# Side-chain swaps in a minibinder against an IS200-like transposase protein

The target was a transposase IS200-like domain-containing protein.

Target sequence: MPRTPRLDITGAAQHVVQRGNDRQACFFRELDYLRYLQELREAALKLDCRVHAYVLMTNHVHLLVTPGTAGAIGRLMQTVGRRYVRALNDTLGRKQGSE

Starting minibinder sequence: QIIPLKMLVGQVAKLLVEYFSSGSYKEGNSVAEEVIKLIEKQKLSKEEKIELADKFRETFLETIEKSNLSKKEKERLVKIDKKIYKRMLKKINQ

A model of the two together, with the target as the first chain:
């Protein structure tokens, strides 16, 4: 009985690209990058994902990630995306382009 | 467009030196396979893909050079770099 998904192979590194919402910039200030990395670190630990490399561009991210369990990459990206967007909306809603 | 990929490839090269020097061969091989595939799959010219492969080799060798590893370990890692780089070029030239 196959128990592992063929598309999300446990123990195999995968290249992941994630774009920001609104087809615009994902990151507006230096603190936005740090917040994203904080969320990524916390979620990766909880979901047993190993993040080998990352590049954060203004409007998208590249990750190289090894999942420890089936489906972990999808859950990682969903969790990080949701938490980061929530934090970003809070900041933009009150102090867009703040100093 | 190629700049973010060069940055990613450079990070991977540094990490692979760590994996192969510390005996993490299974994880190192998995990451190496993915970066080879990543470069091949880009919608980039052949010359641009070679730039990514060159960035990988340059960073891998620089990381070895700056390390405190023994001469014997550095020579072993140089052989690993050669194998990965040759595979990159083979895939690019298909």
């Amino acid at each position: 009985m196959p128990r592992t998904p063929r598309l999300d192979i446990t123990g195999a590194a995968q290249h992941v690209v994630q774009r920001g919402n609104d087809r615009q910039a994902c990151f507006f200030r230096e603190l936005d990058y740090l917040r994203y990395l904080q969320e990524l670190r916390e979620a990766a630990l909880k979901l047993d994902c190993r993040v080998h490399a990352y590049v954060l561009m203004t409007n998208h991210v590249h990750l190289l990630v090894t999942p420890g369990t089936a489906g972990a990459i999808g859950r990682l990206m969903q969790t990080v995306g949701r938490r980061y967007v929530r934090a970003l909306n809070d900041t933009l809603g009150r102090k867009q382009g703040s100093e | 467009q190629i700049i973010p990929l060069k940055m990613l490839v450079g990070q991977v090269a540094k990490l692979l030196v760590e994996y192969f020097s510390s005996g993490s061969y299974k994880e190192g091989n998995s990451v190496a396979e993915e970066v080879i595939k990543l470069i091949e799959k880009q919608k980039l010219s052949k010359e641009e893909k070679i730039e990514l492969a060159d960035k990988f080799r340059e960073t891998f060798l620089e990381t070895i050079e700056k390390s405190n590893l023994s001469k014997k370990e550095k020579e072993r890692l140089v052989k690993i770099d050669k194998k990965i780089y040759k595979r990159m070029l083979k895939k690019i030239n298909q």

All structures and binding outcomes described here were predicted by computation rather than measured.

## Trial 1. S30→E

In the starting design, which served as the first parent, S30 on binder helix 2 formed a hydrogen bond with the backbone of target A13. Taken on its own, S30→E was predicted to strongly disfavor binding, and the parent was retained.

The variant could not be placed on the target with confidence. Glutamate may have been too long to replace serine near the target backbone, and it also put a negative charge one helical turn from the binder's own E34.

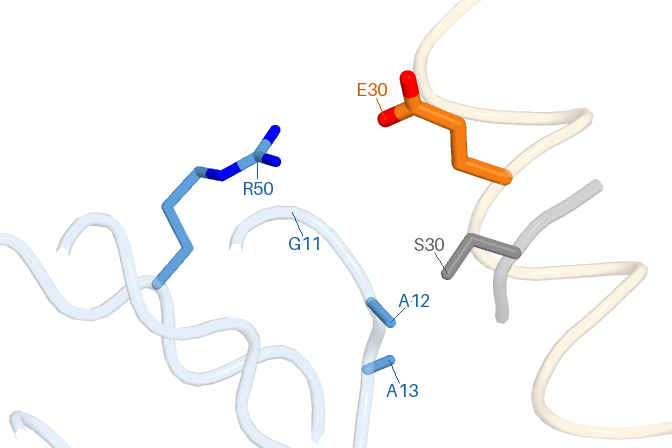
Binder swap S30→E beside target G11, A12, A13 and R50, with the old side chain in gray, the new one in orange and target residues in blue. These views use one predicted model apiece and draw its polar contacts as dashes; the text goes by what most predictions agree on, which may be fewer bonds.

## Trial 2. V12→P

V12, on binder helix 1, rested against target L64. For the V12→P variant, predicted affinity fell sharply relative to the parent, and the swap was discarded.

No reliable bound arrangement emerged. Proline lacks the amide hydrogen needed for helical hydrogen bonding, so it probably distorted a helix that supplied much of the interface.

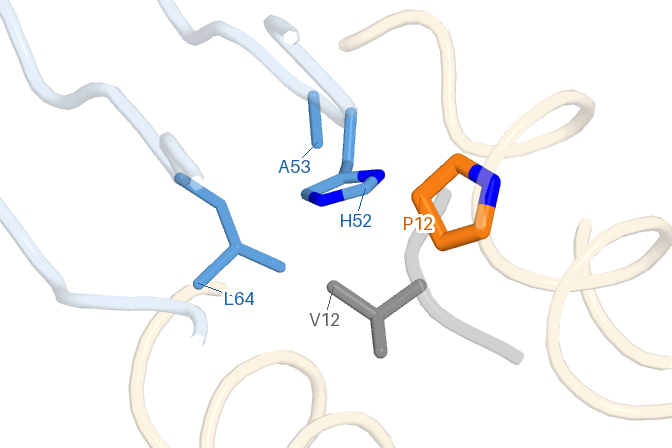
Binder swap V12→P with target H52, A53 and L64.

## Trial 3. V31→L

On helix 2, binder V31 lay against target H52. Variant V31→L was predicted to be affinity-lowering and was not kept.

Its position on the target was uncertain. Leucine preserves hydrophobic character but reaches farther than valine, which suggests that the space beside the target histidine was sensitive to size or shape.

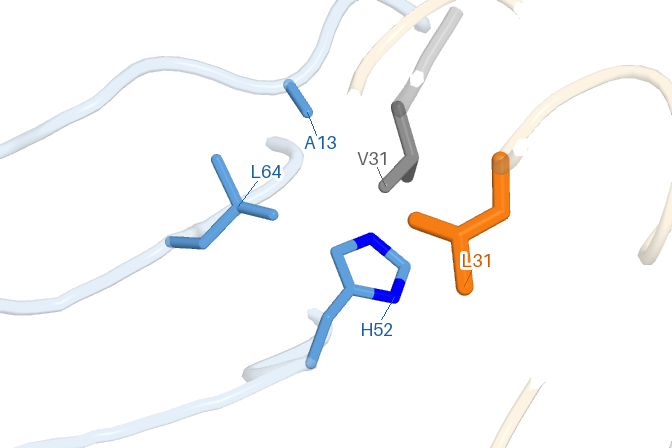
Binder swap V31→L with target A13, H52 and L64.

## Trial 4. E27→I, V31→I and L38→A

This trial combined E27→I, V31→I and L38→A on helix 2. Binder E27 had touched target R50 and H52, forming a salt bridge with the arginine, while binder V31 and L38 had met target H52 and H15, respectively. Predicted binding with these swaps worsened greatly, and the starting design remained the parent.

The modelled complex was too uncertain to interpret. Loss of the charge pair, extra bulk at position 31 and reduced hydrophobic contact at position 38 could each have contributed.

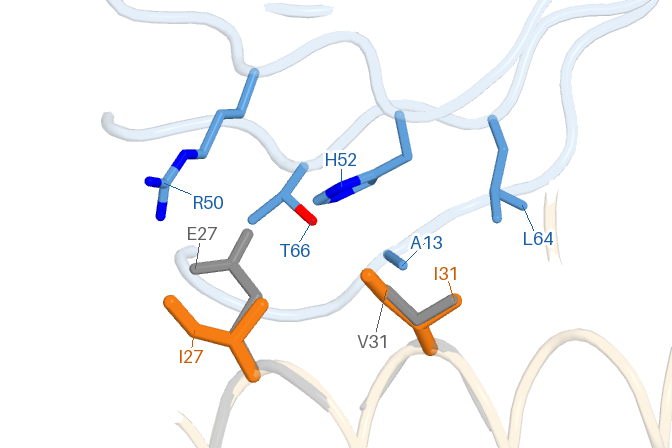
Binder swaps E27→I and V31→I, overlaid on the parent's pose, with target A13, R50, H52, L64 and T66.

## Trial 5. E34→G

Binder E34, on helix 2, contacted target A13, Q14 and L64 and formed a hydrogen bond with the backbone of target H15. Taken on its own, E34→G appeared to strongly favor binding in the prediction, and this variant became the parent.

The glycine only grazed target A13 and L64. Elsewhere, binder L5 gained contact with target H62, and binder S30 bonded to the backbone of target G11, while binder Y19 and E27 lost their hold on target H52. The contacts alone did not explain so large a gain. Possibly the glutamate had been costly to bury against a partly nonpolar surface, and its removal let the helix settle more comfortably.

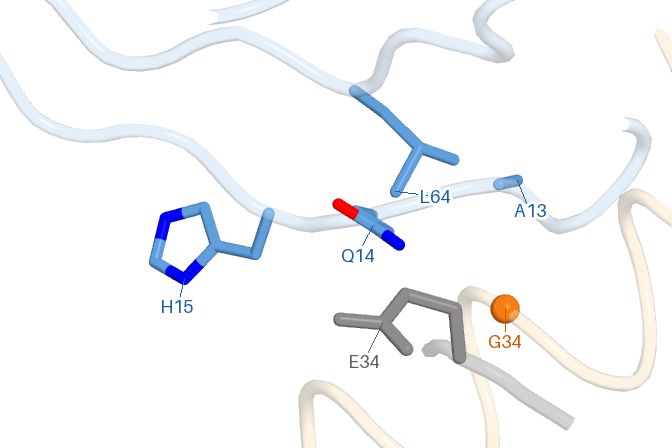
Binder swap E34→G with target A13, Q14, H15 and L64.

## Trial 6. S30→E

The swap S30→E was tried again, now in the G34 parent, where the serine bonded to the backbone of target G11. Computed affinity rose relative to that parent, and the swap was carried forward.

Binder E30 lay against target G11 and T66, formed a hydrogen bond with the threonine and made a salt bridge with target R50. The only sequence difference from the variant of trial 1 was at position 34, so the effect of this swap depended on its neighbor. Removing E34 had plausibly relieved charge repulsion or allowed the helix to sit where the new glutamate could reach its partners.

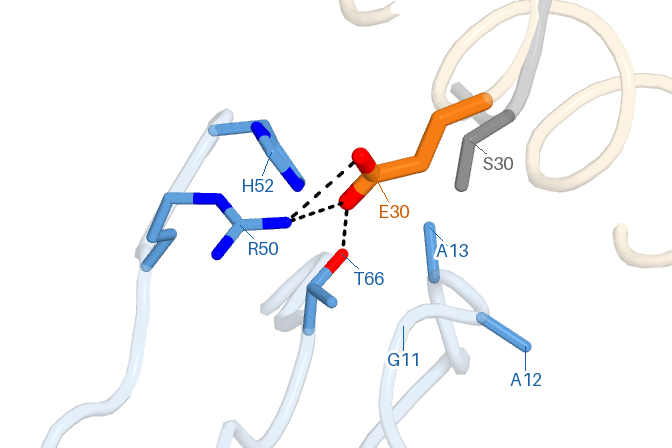
Binder swap S30→E with target G11, A12, A13, R50, H52 and T66.

## Trial 7. L15→K

L15, on binder helix 1, was in contact with target H52. Variant L15→K was predicted to be affinity-enhancing and became the next parent.

The lysine made only marginal contact with target H52, but binder Y19 regained its packing and hydrogen bond there. Meanwhile, binder E30 lost its contact with target G11 and its polar links to target R50 and T66. A flexible, unbranched side chain may have left the tyrosine more room, although this mixed exchange did not clearly account for the gain.

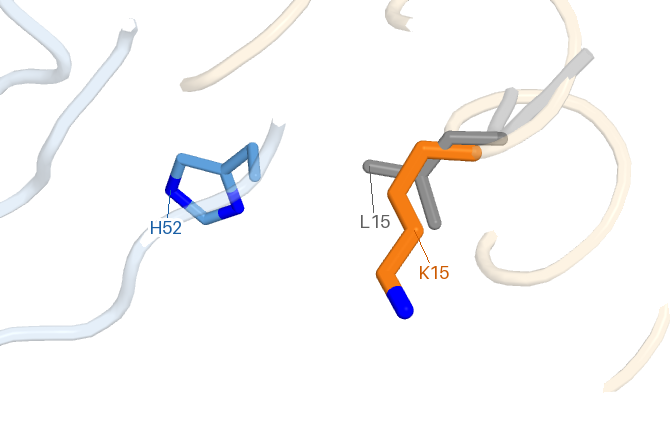
Binder swap L15→K with target H52.

## Trial 8. Q11→K, V12→S and K37→R

The swaps Q11→K and V12→S on helix 1 were made together with K37→R on helix 2. Binder Q11 had bonded to the backbone of target Y54, binder V12 had rested on target L64, and binder K37 had lacked a steady partner. Modelled binding improved, and all three swaps passed into the new parent.

Binder K11 preserved the backbone hydrogen bond. The serine only brushed target A53 and L64, as the arginine did target A12. Binder E30 recovered the interactions lost in trial 7, while binder E27 gave up its salt bridge to target R50. That rearrangement may have helped, but no individual swap could be credited. The acceptance of serine also suggested that the loss in trial 2 had owed more to proline than to the absence of valine.

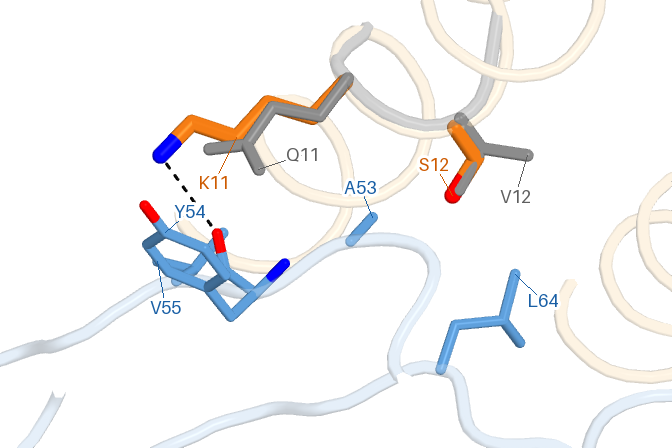
Binder swaps Q11→K and V12→S with target A53, Y54, V55 and L64.

## Trial 9. Q42→H

Q42, in a binder loop, scarcely reached target H15. By itself, Q42→H appeared roughly binding-neutral in the prediction, so the parent was kept.

The new histidine packed against target H15 and formed a hydrogen bond with it. Binder L8 also gained contact with that residue, and binder E30 with target T66. These additions brought no evident benefit, perhaps because a hydrogen bond at the interface rim largely replaces one to water.

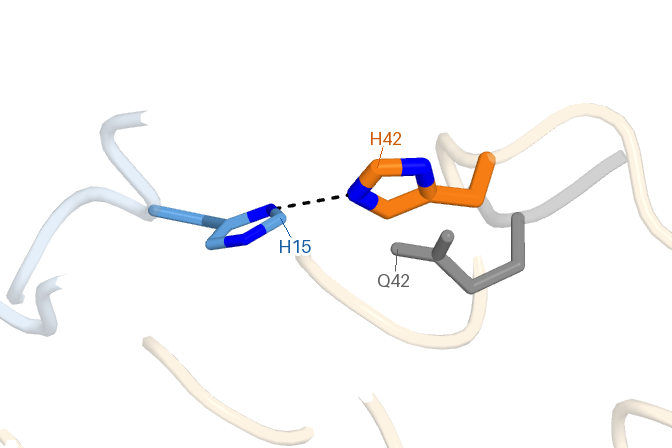
Binder swap Q42→H with target H15.

## Trial 10. E30→R

Binder E30 touched target G11, paired with target R50 and bonded to target T66. For the charge-reversed E30→R variant, predicted affinity stayed about level, and the parent was unchanged.

The arginine merely skimmed target G11 and A13, but binder E27 resumed its salt bridge with target R50 and its contact with target H52. This nearby glutamate on helix 2 may have compensated for the one removed.

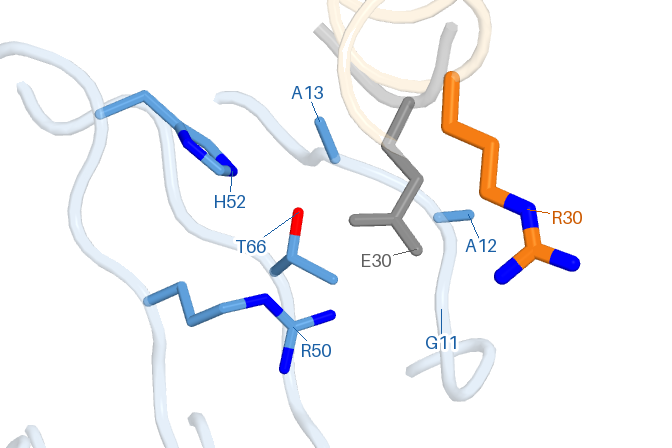
Binder swap E30→R with target G11, A12, A13, R50, H52 and T66.

## Trial 11. K15→W

In the current parent, K15 on helix 1 lay against target H52. Variant K15→W was computed to be strongly affinity-lowering and was set aside.

No dependable pose was obtained. Since both leucine and lysine had been accommodated here, the broad, rigid indole ring probably crowded the target histidine or the neighboring binder Y19.

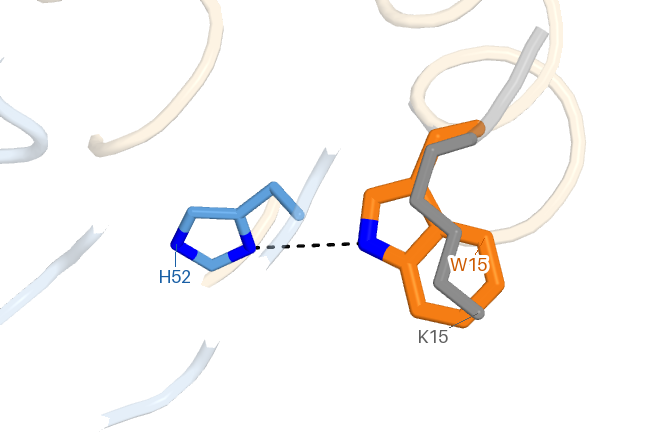
Binder swap K15→W with target H52.

## Trial 12. V31→P

Binder V31 still rested on target H52. With V31→P, predicted binding worsened markedly, and valine was retained.

The prediction did not settle on a credible complex. Proline likely disturbed helix 2, which now also carried a flexible glycine one turn away.

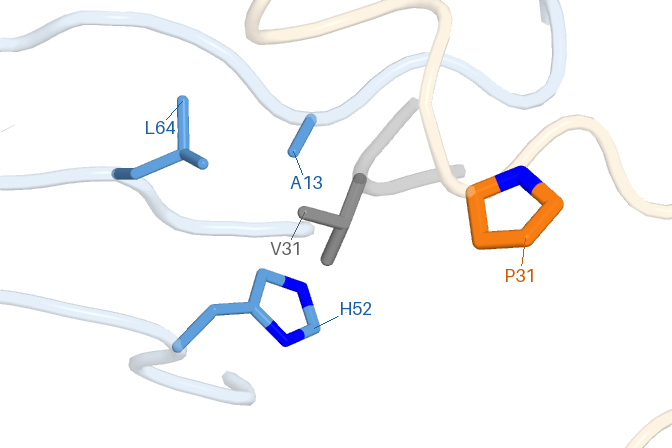
Binder swap V31→P, overlaid on the parent's pose, with target A13, H52 and L64.

## Trial 13. L8→F

L8, on binder helix 1, sat among the target strand residues A53, Y54, V55, H62 and L63. Taken alone, L8→F was predicted to heavily disfavor binding, and it was not adopted.

Phenylalanine kept those neighbors and also reached target H15 and L64. Binder K11 and V31 gained contact with target V55 and L64, respectively. However, the lysine lost its hydrogen bond to the backbone of target Y54, and binder E27 parted from target R50. The larger ring may have shifted the binder, broadening contact at the expense of fit.

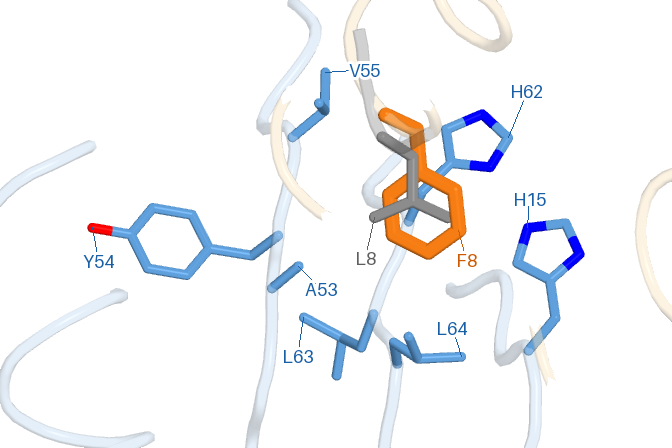
Binder swap L8→F with target H15, A53, Y54, V55, H62, L63 and L64.

## Trial 14. K11→R

Binder K11, on helix 1, donated a hydrogen bond to the backbone of target Y54. For the K11→R variant, expected affinity remained close to that of the parent, which was kept.

Arginine maintained the bond and added contact with target V55. Glutamine, lysine and arginine had all made this bond, suggesting that reach and a donor group mattered more than the exact residue.

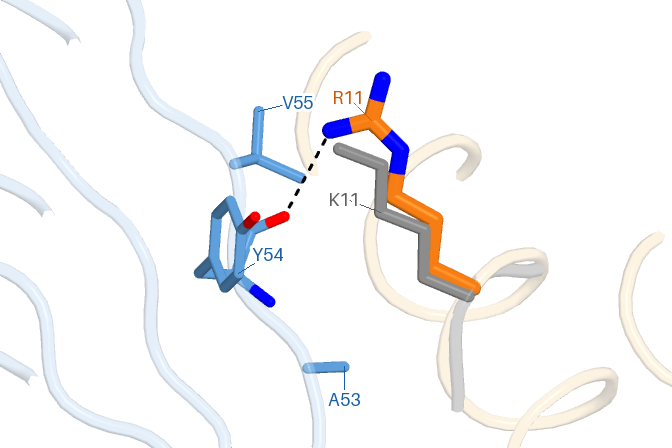
Binder swap K11→R with target A53, Y54 and V55.

## Trial 15. E33→R

E33, on binder helix 2, had no persistent contact with the target. Variant E33→R was predicted to be broadly affinity-preserving and did not replace the parent.

The arginine bonded to the backbone of target G11 and lay against target A12, while binder E27 lost contact with target R50. That loss, or the cost of ordering a long side chain against a loop, may have offset the new interactions.

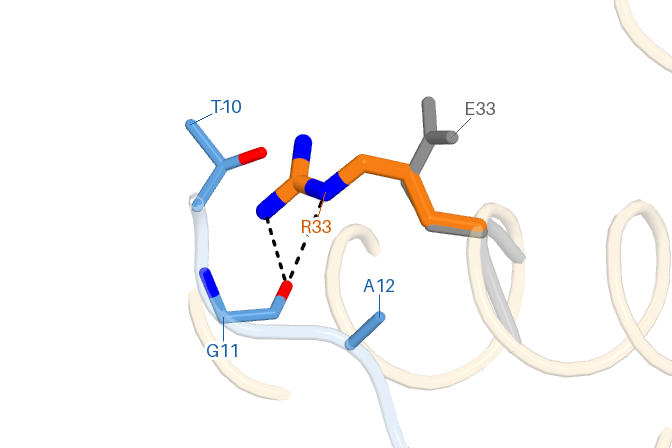
Binder swap E33→R with target T10, G11 and A12.

## Trial 16. L8→V, K11→Q and Y19→M

Helix 1 received L8→V, K11→Q and Y19→M together. Binder L8 had contacted target A53, Y54, V55, H62 and L63, and binder K11 had bonded to the backbone of target Y54. Binder Y19 had both packed against and bonded to target H52. Computed binding worsened substantially, and the parent stood.

Valine reached only target V55 and H62, and methionine hardly met target H52, whereas glutamine kept the backbone bond and touched target A53. Binder E30 lost its interactions with target G11, R50 and T66, and binder E27 took over the salt bridge. Reduced packing at position 8 and loss of the tyrosine were plausible causes, but neither was tested alone.

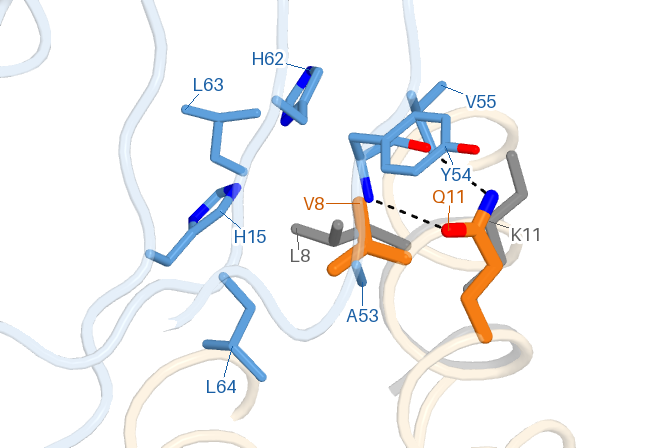
Binder swaps L8→V and K11→Q with target H15, A53, Y54, V55, H62, L63 and L64.

## The resulting design and the target's preferences

The best design overall arose in trial 8 and was predicted to bind far better than the starting minibinder. It carried Q11→K, V12→S, L15→K, S30→E, E34→G and K37→R.

Final sequence: QIIPLKMLVGKSAKKLVEYFSSGSYKEGNEVAEGVIRLIEKQKLSKEEKIELADKFRETFLETIEKSNLSKKEKERLVKIDKKIYKRMLKKINQ

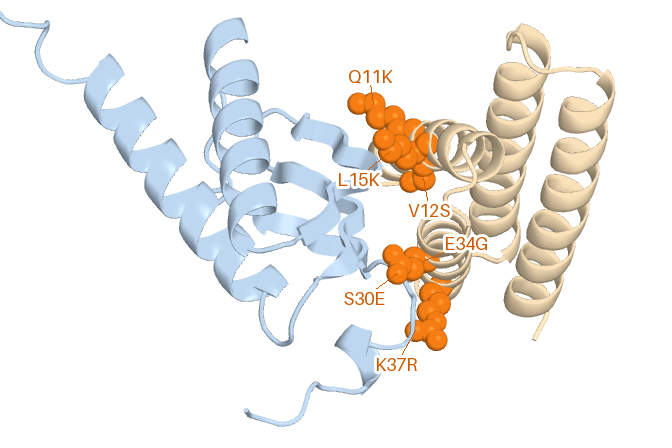
The whole final complex, with the target in pale blue, the binder in pale orange and side chains that differ from the start as orange spheres.

In the confidently modelled final interface, helix 1 lay across the target's strands. Here the predictions favored leucine at binder position 8, a long hydrogen-bond donor at 11 for the backbone of target Y54, and lysine at 15 beside target H52. Binder Y19 and V31 also gathered around that histidine. Binder P4, M7 and L38 met target M57, V55 and H15, respectively, although none was varied alone.

On helix 2, the predictions favored valine at 31 and glycine over glutamate at 34. Glutamate at 30 helped only once that glycine was present, and an acid at either 27 or 30 seemed able to partner target R50. The predictions disfavored proline within either helix, phenylalanine at 8, tryptophan at 15 and leucine at 31, and were indifferent to extra peripheral contacts from positions 33 and 42. Overall, they favored side chains that fit the available space over those that simply touched more of the target.